A site built largely from β-strands poses a chemical problem: its backbone needs hydrogen-bond partners, its nonpolar patches need cover, and its charged groups are costly to take out of water. One binder surface has to meet all these demands. Here the target is VirB7, a putative type IV secretion lipoprotein from Gammaproteobacteria, and the binder is an 85-residue miniprotein. All structures are computed models, and each verdict on binding is a prediction from them, not a measurement.

Target sequence: MKRIIIALSAILVLSGCASTKSVDVMTTEKIAGPKVIAIAGDRGAWVFEIEKRIKKDGFTIKRAVSQQEVTQVVAPGKTATFNEATARYVLNIQGYAPNNKMQRCYGGGYNFDYIDAELVDLVDNKTVFHYSNSGYSEGCQPMSGTIFGDIANILNQAWK

Starting binder: GYDVRDITEDGRRFIEFVPRERRDENGRYFGITFRAEEDPEATDPSEWKVNAFLDEDVEEPTEEERAERRREFFEDLEEYLERRR

Predicted starting complex, target first:
């Protein structure tokens, strides 16, 4: 339990064709600003499990993702253009797991057909990291996974 | 008010105005973080790329308040640049 292994190429080669977890980190520099993100994508009930873990790490989660360009006169004879957004970084989450109580795990967890989480920098228009996985989440006793914790931990590691 | 930061990332220079408070003692709205990228090819700061991040969790500003904040930001940016020279 000494380290989280983040190794795209090595994991795929060592795992052969059976690996379900993939983590791509596209930058080595940690984000210096405030821990503020917006969450976009699927609105399944399981998103709350990710949100609560992110909040425990000190993140503020904005209610909506929006981005618009505003052009305005800012001084006599001067017009400036502003790119307005609710947050610089957006965590895009896509996933599917059966949501009814008969198909959910004991303990209240989920069995994902797939889940992807991608952190995007709207200023530089690039991906910071991408996580994908399938299978059991937390709350799937006796064989619980770590999906929600994985996402929250990778997100937290992106900040200083 | 707000704090002003000079930032260099990958050879690109930015000036960032980060609010210290949502509203000042006079009720002026400050809940927008502005990040302007300096462009040495531009003839005036009004041509720079500016990102604005609404730091509003509880109260949304009116469009008039947003427009006023944008004008005040630009005035403050020009004053900052004058002092920096």
């Amino acid at each position: 339990m000494k380290r989280i292994i983040i190794a795209l190429s090595a994991i795929l080669v060592l795992s052969g064709c059976a690996s379900t977890k993939s983590v791509d980190v596209m930058t080595t520099e940690k984000i210096a600003g405030p821990k503020v993100i917006a969450i976009a994508g699927d609105r399944g009930a399981w998103v709350f499990e990710i949100e609560k873990r992110i909040k425990k790490d000190g993140f503020t989660i904005k209610r909506a993702v929006s981005q618009q360009e505003v052009t305005q006169v800012v001084a006599p004879g001067k017009t400036a253009t502003f790119n307005e957004a609710t947050a610089r970084y957006v965590l895009n989450i896509q996933g599917y797991a059966p949501n009814n109580k008969m198909q959910r795990c004991y303990g209240g967890g989920y069995n994902f057909d797939y889940i992807d989480a991608e952190l995007v920098d709207l200023v530089d228009n690039k991906t910071v990291f991408h996580y994908s996985n399938s299978g059991y989440s937390e709350g799937c006793q006796p064989m619980s996974g770590t999906i929600f914790g994985d996402i929250a931990n990778i997100l937290n590691q992106a900040w200083k | 008010g707000y704090d002003v930061r000079d930032i260099t990332e990958d050879g690109r220079r930015f000036i960032e105005f980060v609010p210290r408070e949502r509203r000042d003692e006079n009720g002026r709205y400050f809940g927008i973080t502005f990040r302007a990228e300096e462009d040495p090819e531009a003839t005036d700061p009004s041509e720079w790329k500016v990102n604005a991040f609404l730091d509003e969790d509880v109260e949304e500003p009116t469009e008039e308040e947003r427009a006023e904040r944008r004008r005040e930001f630009f005035e403050d940016l020009e004053e900052y640049l004058e002092r920096r020279r």

In the starting model, the binder's fourth strand (Val50 to Leu54) pairs with the target's backbone at Asn83 and Ala85, while its helix lies across target Gln72, Val74, Lys78 and Phe82. Each design is compared with the parent, the best binder so far.

## Design 1: Ser46 and Arg70

Problem: Do S46N and R70A make this a better binder?

Solution: No, the prediction is a far worse one, with no reliable bound structure. Binder Ser46, in a loop, only grazes the target. Binder Arg70, on the helix, packs against target Val70, Gln72 and Phe82, hydrogen-bonds to Gln72 and forms a salt bridge with Glu84. Alanine has neither the reach nor the charge for this, so R70A is the likelier cause. The starting binder remains the parent.

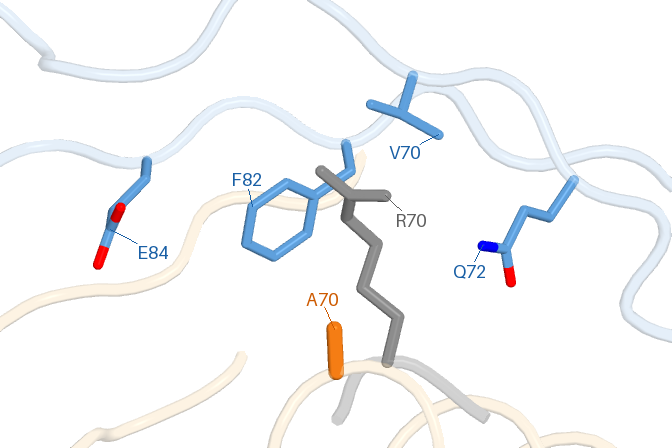
R70A near target Val70, Gln72, Phe82 and Glu84, with the old side chain gray, the new one orange and the target's residues blue. The close-ups each come from a single predicted structure, whose polar contacts are dashed; the text follows the consensus of the predictions, so the two can differ.

## Design 2: Asp57 and Arg70

Problem: Do D57Y and R70W cost us anything in binding?

Solution: Yes, much of the predicted binding is lost. Binder loop position 57 skims target Lys62 with either side chain. Trp70 still packs on target Gln72 and Phe82, but loses arginine's hydrogen bond, salt bridge and contact with Val70. Binder Arg66 picks up target Glu84, while binder Ala67 loses its backbone hydrogen bond to Gln72. Bulk alone seems a poor replacement for arginine's polar tip. Neither substitution is kept.

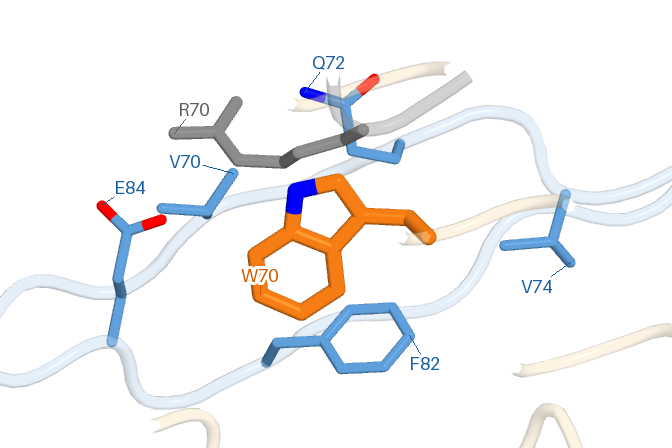
R70W among target Val70, Gln72, Val74, Phe82 and Glu84.

## Design 3: Phe34 and Glu78

Problem: Do F34D and E78P compromise binding?

Solution: Yes, predicted binding is severely compromised, and the complex cannot be modelled with confidence. In the parent, Phe34 on the third strand packs against target Phe82, and helical Glu78 pairs with target Lys78. Aspartate would put a charge against a nonpolar ring, while proline removes the salt bridge and tends to distort helices. Either could explain the result, and the parent stays.

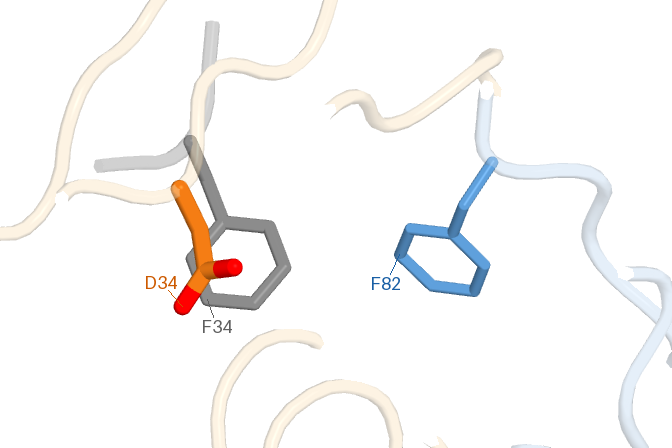
F34D beside target Phe82, with the variant laid onto the parent's pose.

## Design 4: Asp57 and Arg66

Problem: If the binder carried D57E and R66V, would its binding get stronger?

Solution: No, it is expected to weaken sharply, and no dependable binding mode emerges. The parent's loop residue Asp57 only brushes target Thr60 and Lys62, and its helical Arg66 is scarcely in contact with target Glu84. Such faint contacts do not explain so large a loss. Both substitutions are dropped.

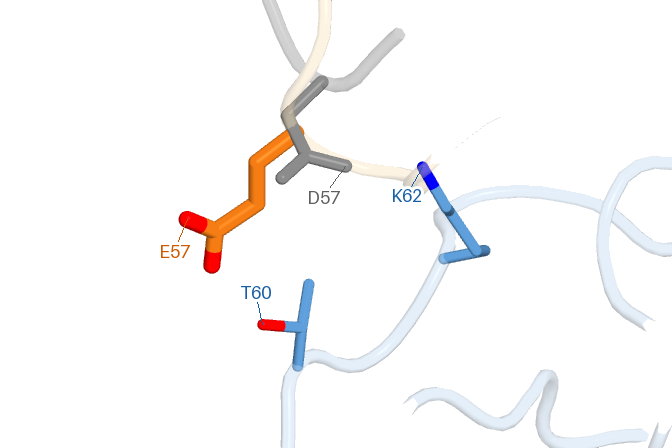
D57E near target Thr60 and Lys62, with the variant superimposed on the parent's pose.

## Design 5: Phe73 and Glu78

Problem: Do F73W and E78W disrupt association with the target?

Solution: No, predicted association is essentially unaffected. On the binder's helix, Trp73 packs on target Phe82 as phenylalanine does. Trp78 trades the salt bridge with target Lys78 for packing against it, which is plausible because lysine has a long hydrocarbon stem. With no clear gain, the parent is unchanged.

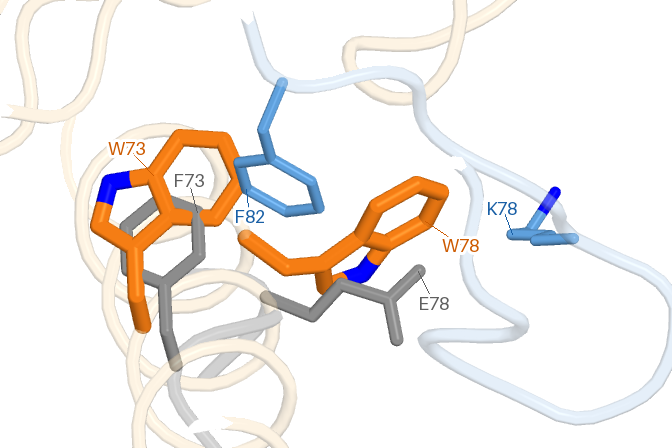
F73W and E78W with target Phe82 and Lys78.

## Design 6: Arg35 and Ala67

Problem: Is the variant with R35F and A67E going to bind worse?

Solution: No, it is predicted to bind better. Arg35, on the binder's third strand, sits near the like charge of target Arg88. Phe35 removes that pairing and packs on target Arg88 and Val123, and binder Phe14 now meets Val123 too. On the helix, Glu67 keeps the backbone hydrogen bond to target Gln72 and adds packing against it. Less repulsion and more contact could both contribute. This design becomes the parent.

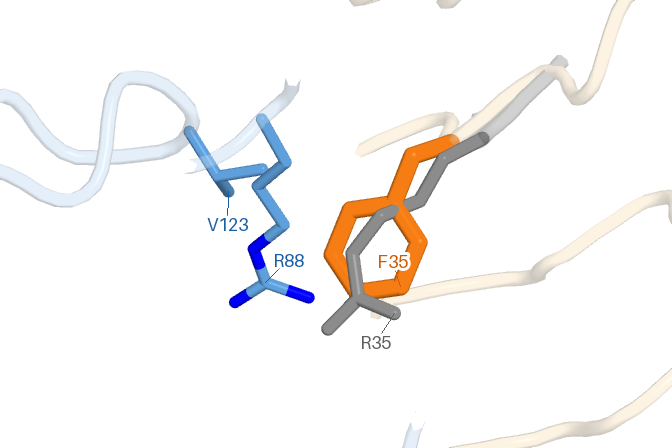
R35F next to target Arg88 and Val123.

## Design 7: Asp10 and Ala52

Problem: Do D10G and A52G improve the binder?

Solution: No, it is predicted to be much worse, and its placement on the target becomes uncertain. Binder Asp10 lies in a loop without a lasting target contact. Binder Ala52 makes backbone hydrogen bonds to target Asn83 and Ala85 and packs on Glu84. Glycine could make the same bonds, but it lacks the methyl group and its flexibility may loosen the paired strand. The design is set aside.

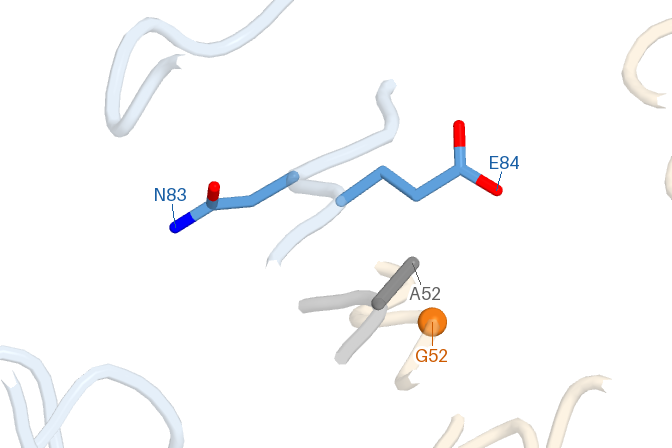
A52G alongside target Asn83 and Glu84.

## Design 8: Arg12 and Arg70

Problem: Is there a binding cost to R12K and R70N?

Solution: Yes, a large predicted one, with no trustworthy model of the complex. Arg12, on the binder's second strand, forms a salt bridge with target Asp124 near the like-charged Lys126, and lysine at least preserves its charge. Asn70 is neutral and probably too short to span target Gln72, Phe82 and Glu84. Every replacement of Arg70 fares badly, though always alongside another substitution. The parent stands.

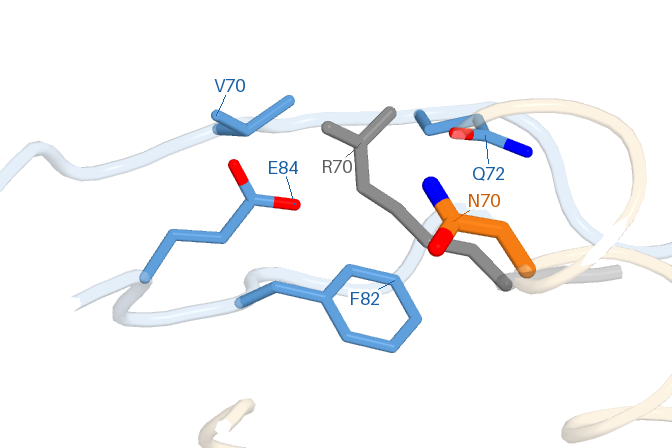
R70N near target Val70, Gln72, Phe82 and Glu84, with the variant placed on the parent's pose.

## Design 9: Asn51 and Arg71

Problem: Tell me whether N51S and R71E compromise binding.

Solution: Yes, predicted binding is plainly weaker. On the binder's paired strand, Asn51 hydrogen-bonds to target Asn83 and packs on Val123, whereas the shorter Ser51 hardly reaches either. Helical Glu71 packs on target Val74, which Arg71 only grazes. Elsewhere, binder Phe14 leaves Val123 and binder Glu9 nears the like-charged target Glu29. Thinner cover over Val123 may outweigh the new helix contact. Neither substitution goes forward.

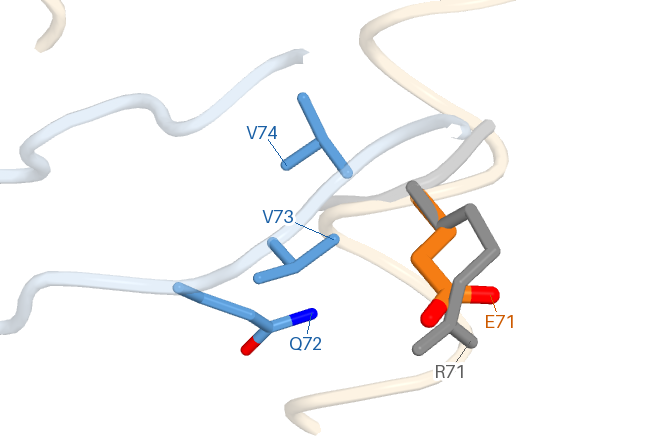
R71E beside target Gln72, Val73 and Val74.

## Design 10: Phe35 and Phe53

Problem: With F35Y and F53E, would binding get stronger?

Solution: No, it is predicted to weaken greatly, leaving no convincing bound arrangement. Tyrosine adds only a hydroxyl to the binder ring that meets target Arg88 and Val123. Binder Phe53, on the paired strand, covers target Ala85, Ala87, Arg88 and Val123. Even with an arginine nearby, glutamate probably suits this largely nonpolar patch poorly. We keep the parent.

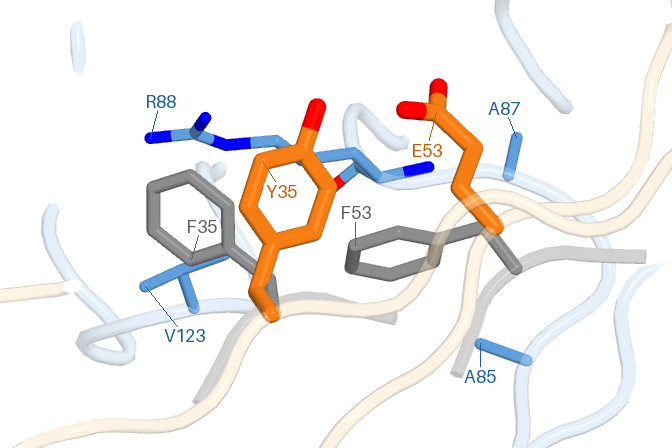
F53E and F35Y near target Ala85, Ala87, Arg88 and Val123, with the variant overlaid on the parent's pose.

## Design 11: Phe53 and Phe74

Problem: Do F53E and F74L disrupt association?

Solution: Yes, predicted association is badly disrupted, again without a credible complex. In the parent, helical Phe74 rests on target Val74, Ala75 and Lys78, and leucine keeps that position nonpolar. F53E, shared with design 10, is the stronger suspect because it replaces the ring over target Ala85 and Ala87 with a charge. This pair is also discarded.

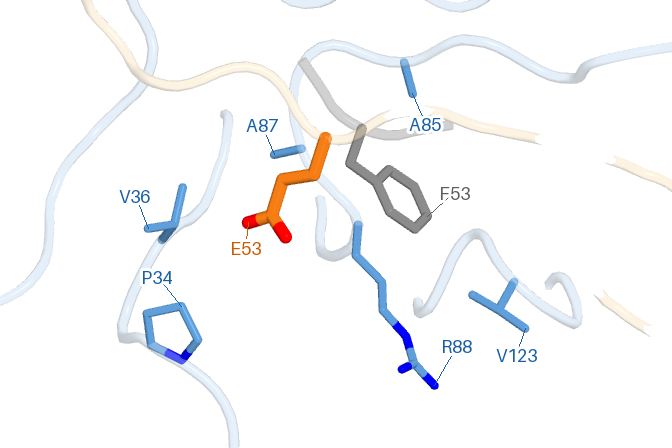
F53E near target Ala85, Ala87, Arg88 and Val123, with the variant laid onto the parent's pose.

## Design 12: Asn51 and Glu60

Problem: Will the variant with N51W and E60F bind worse?

Solution: No, far better, according to the prediction. Binder Trp51 gives up asparagine's hydrogen bond but lays a broad ring against target Asn83 and Val123. Binder Val50 gains a backbone hydrogen bond to Asn83, and binder Glu56 bonds to the backbone of target Arg63, although Phe35 leaves Arg88. Binder loop position 60 makes no persistent target contact before or after. The contacts point to Trp51, but an indirect effect of Phe60 cannot be excluded. Both enter the new parent.

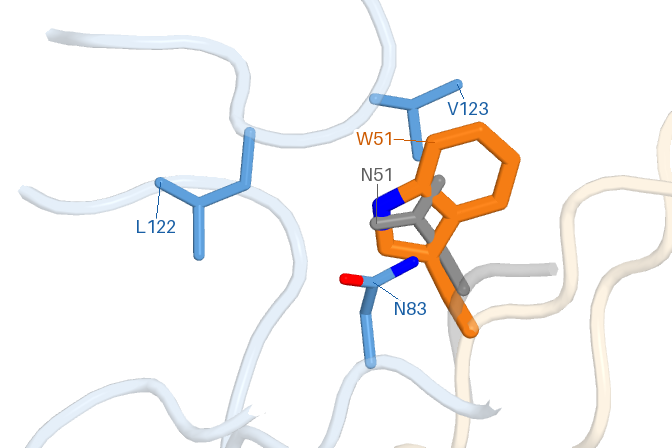
N51W with target Asn83, Leu122 and Val123.

## Design 13: Phe14 and Ala52

Problem: Do F14K and A52R make a better binder?

Solution: No, a far worse one is predicted. On the binder's second strand, Lys14 gives up packing on target Val123 and sits near the like-charged Arg88. It pairs with target Asp124, but binder Arg12 loses that partner. Binder Arg52 keeps the backbone pairing and adds packing and a salt bridge with target Glu84, while binder Glu56 loses its bond to target Arg63. The new salt bridges apparently fail to repay the lost contacts and added repulsion. The parent is retained.

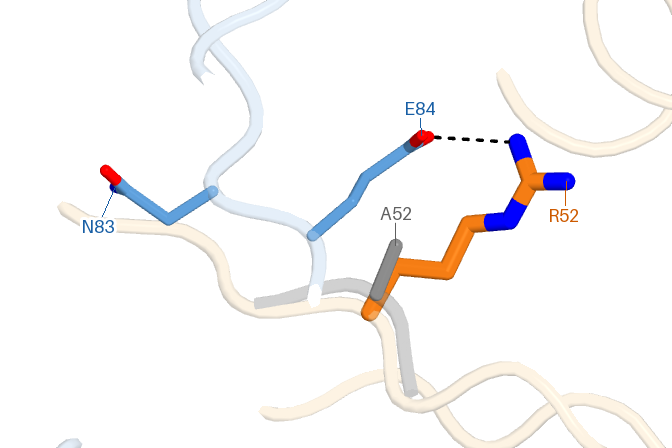
A52R beside target Asn83 and Glu84.

## Design 14: Phe35 and Phe74

Problem: Do F35W and F74T cost us any binding?

Solution: No, predicted binding holds about level. Binder Trp35 still packs on target Val123, and the much smaller Thr74 still packs on target Val74. Binder Arg12 and Trp51 gain hydrogen bonds to the target's backbone, while Glu56 loses its own. Both positions seem to accept a change in size when packing survives, though opposing effects could cancel. The parent does not change.

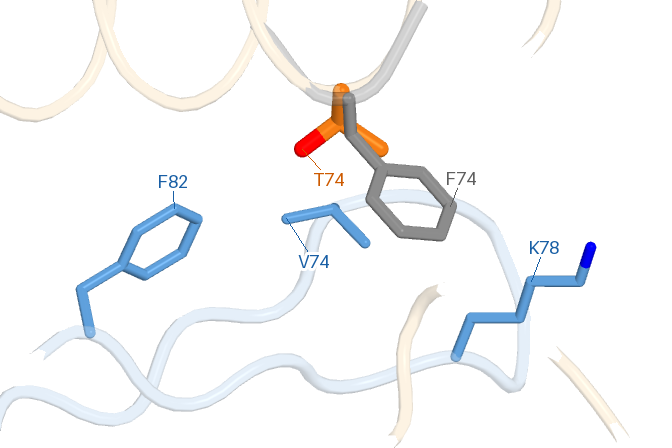
F74T near target Val74, Lys78 and Phe82.

## Design 15: Phe73 and Glu78

Problem: Is binding compromised by F73L and E78Q?

Solution: Yes, heavily so in the prediction. Binder Leu73 no longer holds contact with target Phe82, and neutral Gln78 only skims target Lys78. Binder Glu9 also loses a salt bridge with target Arg88. Design 5 tolerates losing the Lys78 salt bridge, but its tryptophans stay against both Phe82 and Lys78. Here the helix lets go of both, which probably explains the difference. Neither substitution is adopted.

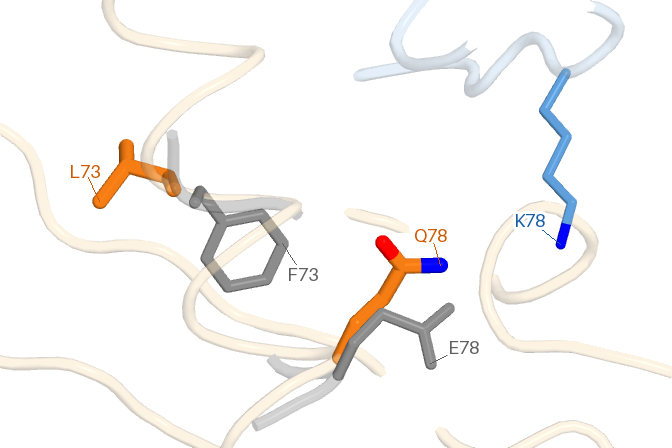
E78Q and F73L with target Lys78, with the parent laid onto the new pose.

## Design 16: Phe53 and Glu67

Problem: If the binder carried F53P and E67L, would it bind more strongly?

Solution: No, binding is expected to fall steeply, and the model finds no secure placement. Proline removes the binder ring that covers target Ala85, Ala87 and Arg88, and fits poorly within a paired strand. Binder Glu67 contacts target Gln72 through its backbone and by packing, which leucine could in principle preserve. F53P is therefore the likelier cause, and the parent stays.

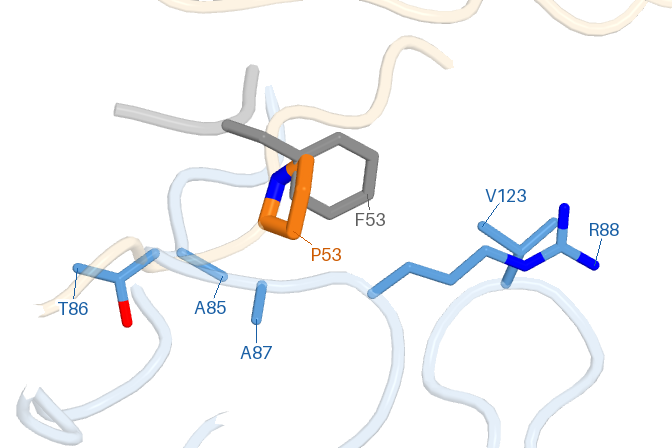
F53P near target Ala85, Thr86, Ala87, Arg88 and Val123, with the variant superimposed on the parent's pose.

## What the target asks of a binder

The best binder is design 12, carrying R35F, N51W, E60F and A67E. It is predicted to bind far better than the start, with a confidently modelled interface.

Final binder: GYDVRDITEDGRRFIEFVPRERRDENGRYFGITFFAEEDPEATDPSEWKVWAFLDEDVEFPTEEEREERRREFFEDLEEYLERRR

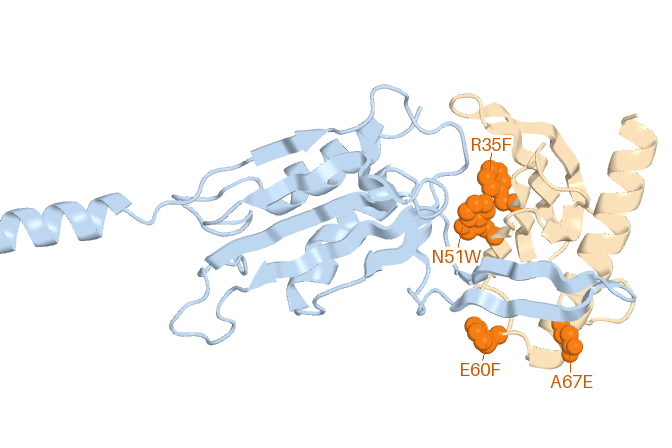
The whole final complex, with the target pale blue, the binder pale orange and the side chains that differ from the start as orange spheres.

The predictions favor a binder strand at positions 50 to 54 paired with target Asn83 and Ala85, with alanine at 52 and phenylalanine at 53 over target Ala85, Ala87 and Arg88. They favor aromatic cover for target Val123 from binder positions 14, 35 and 51, and for target Phe82 from 34 and 73. On the helix, they favor Arg70 reaching target Gln72 and Glu84, Glu67 against Gln72, and a residue at 78 that engages target Lys78 by charge or packing. Position 74 appears more forgiving.

They disfavor replacing the packing rings with charges, placing positive side chains beside target Arg88, and putting glycine or proline in the paired strand. Because the substitutions all come in pairs, each preference for a single position remains an inference.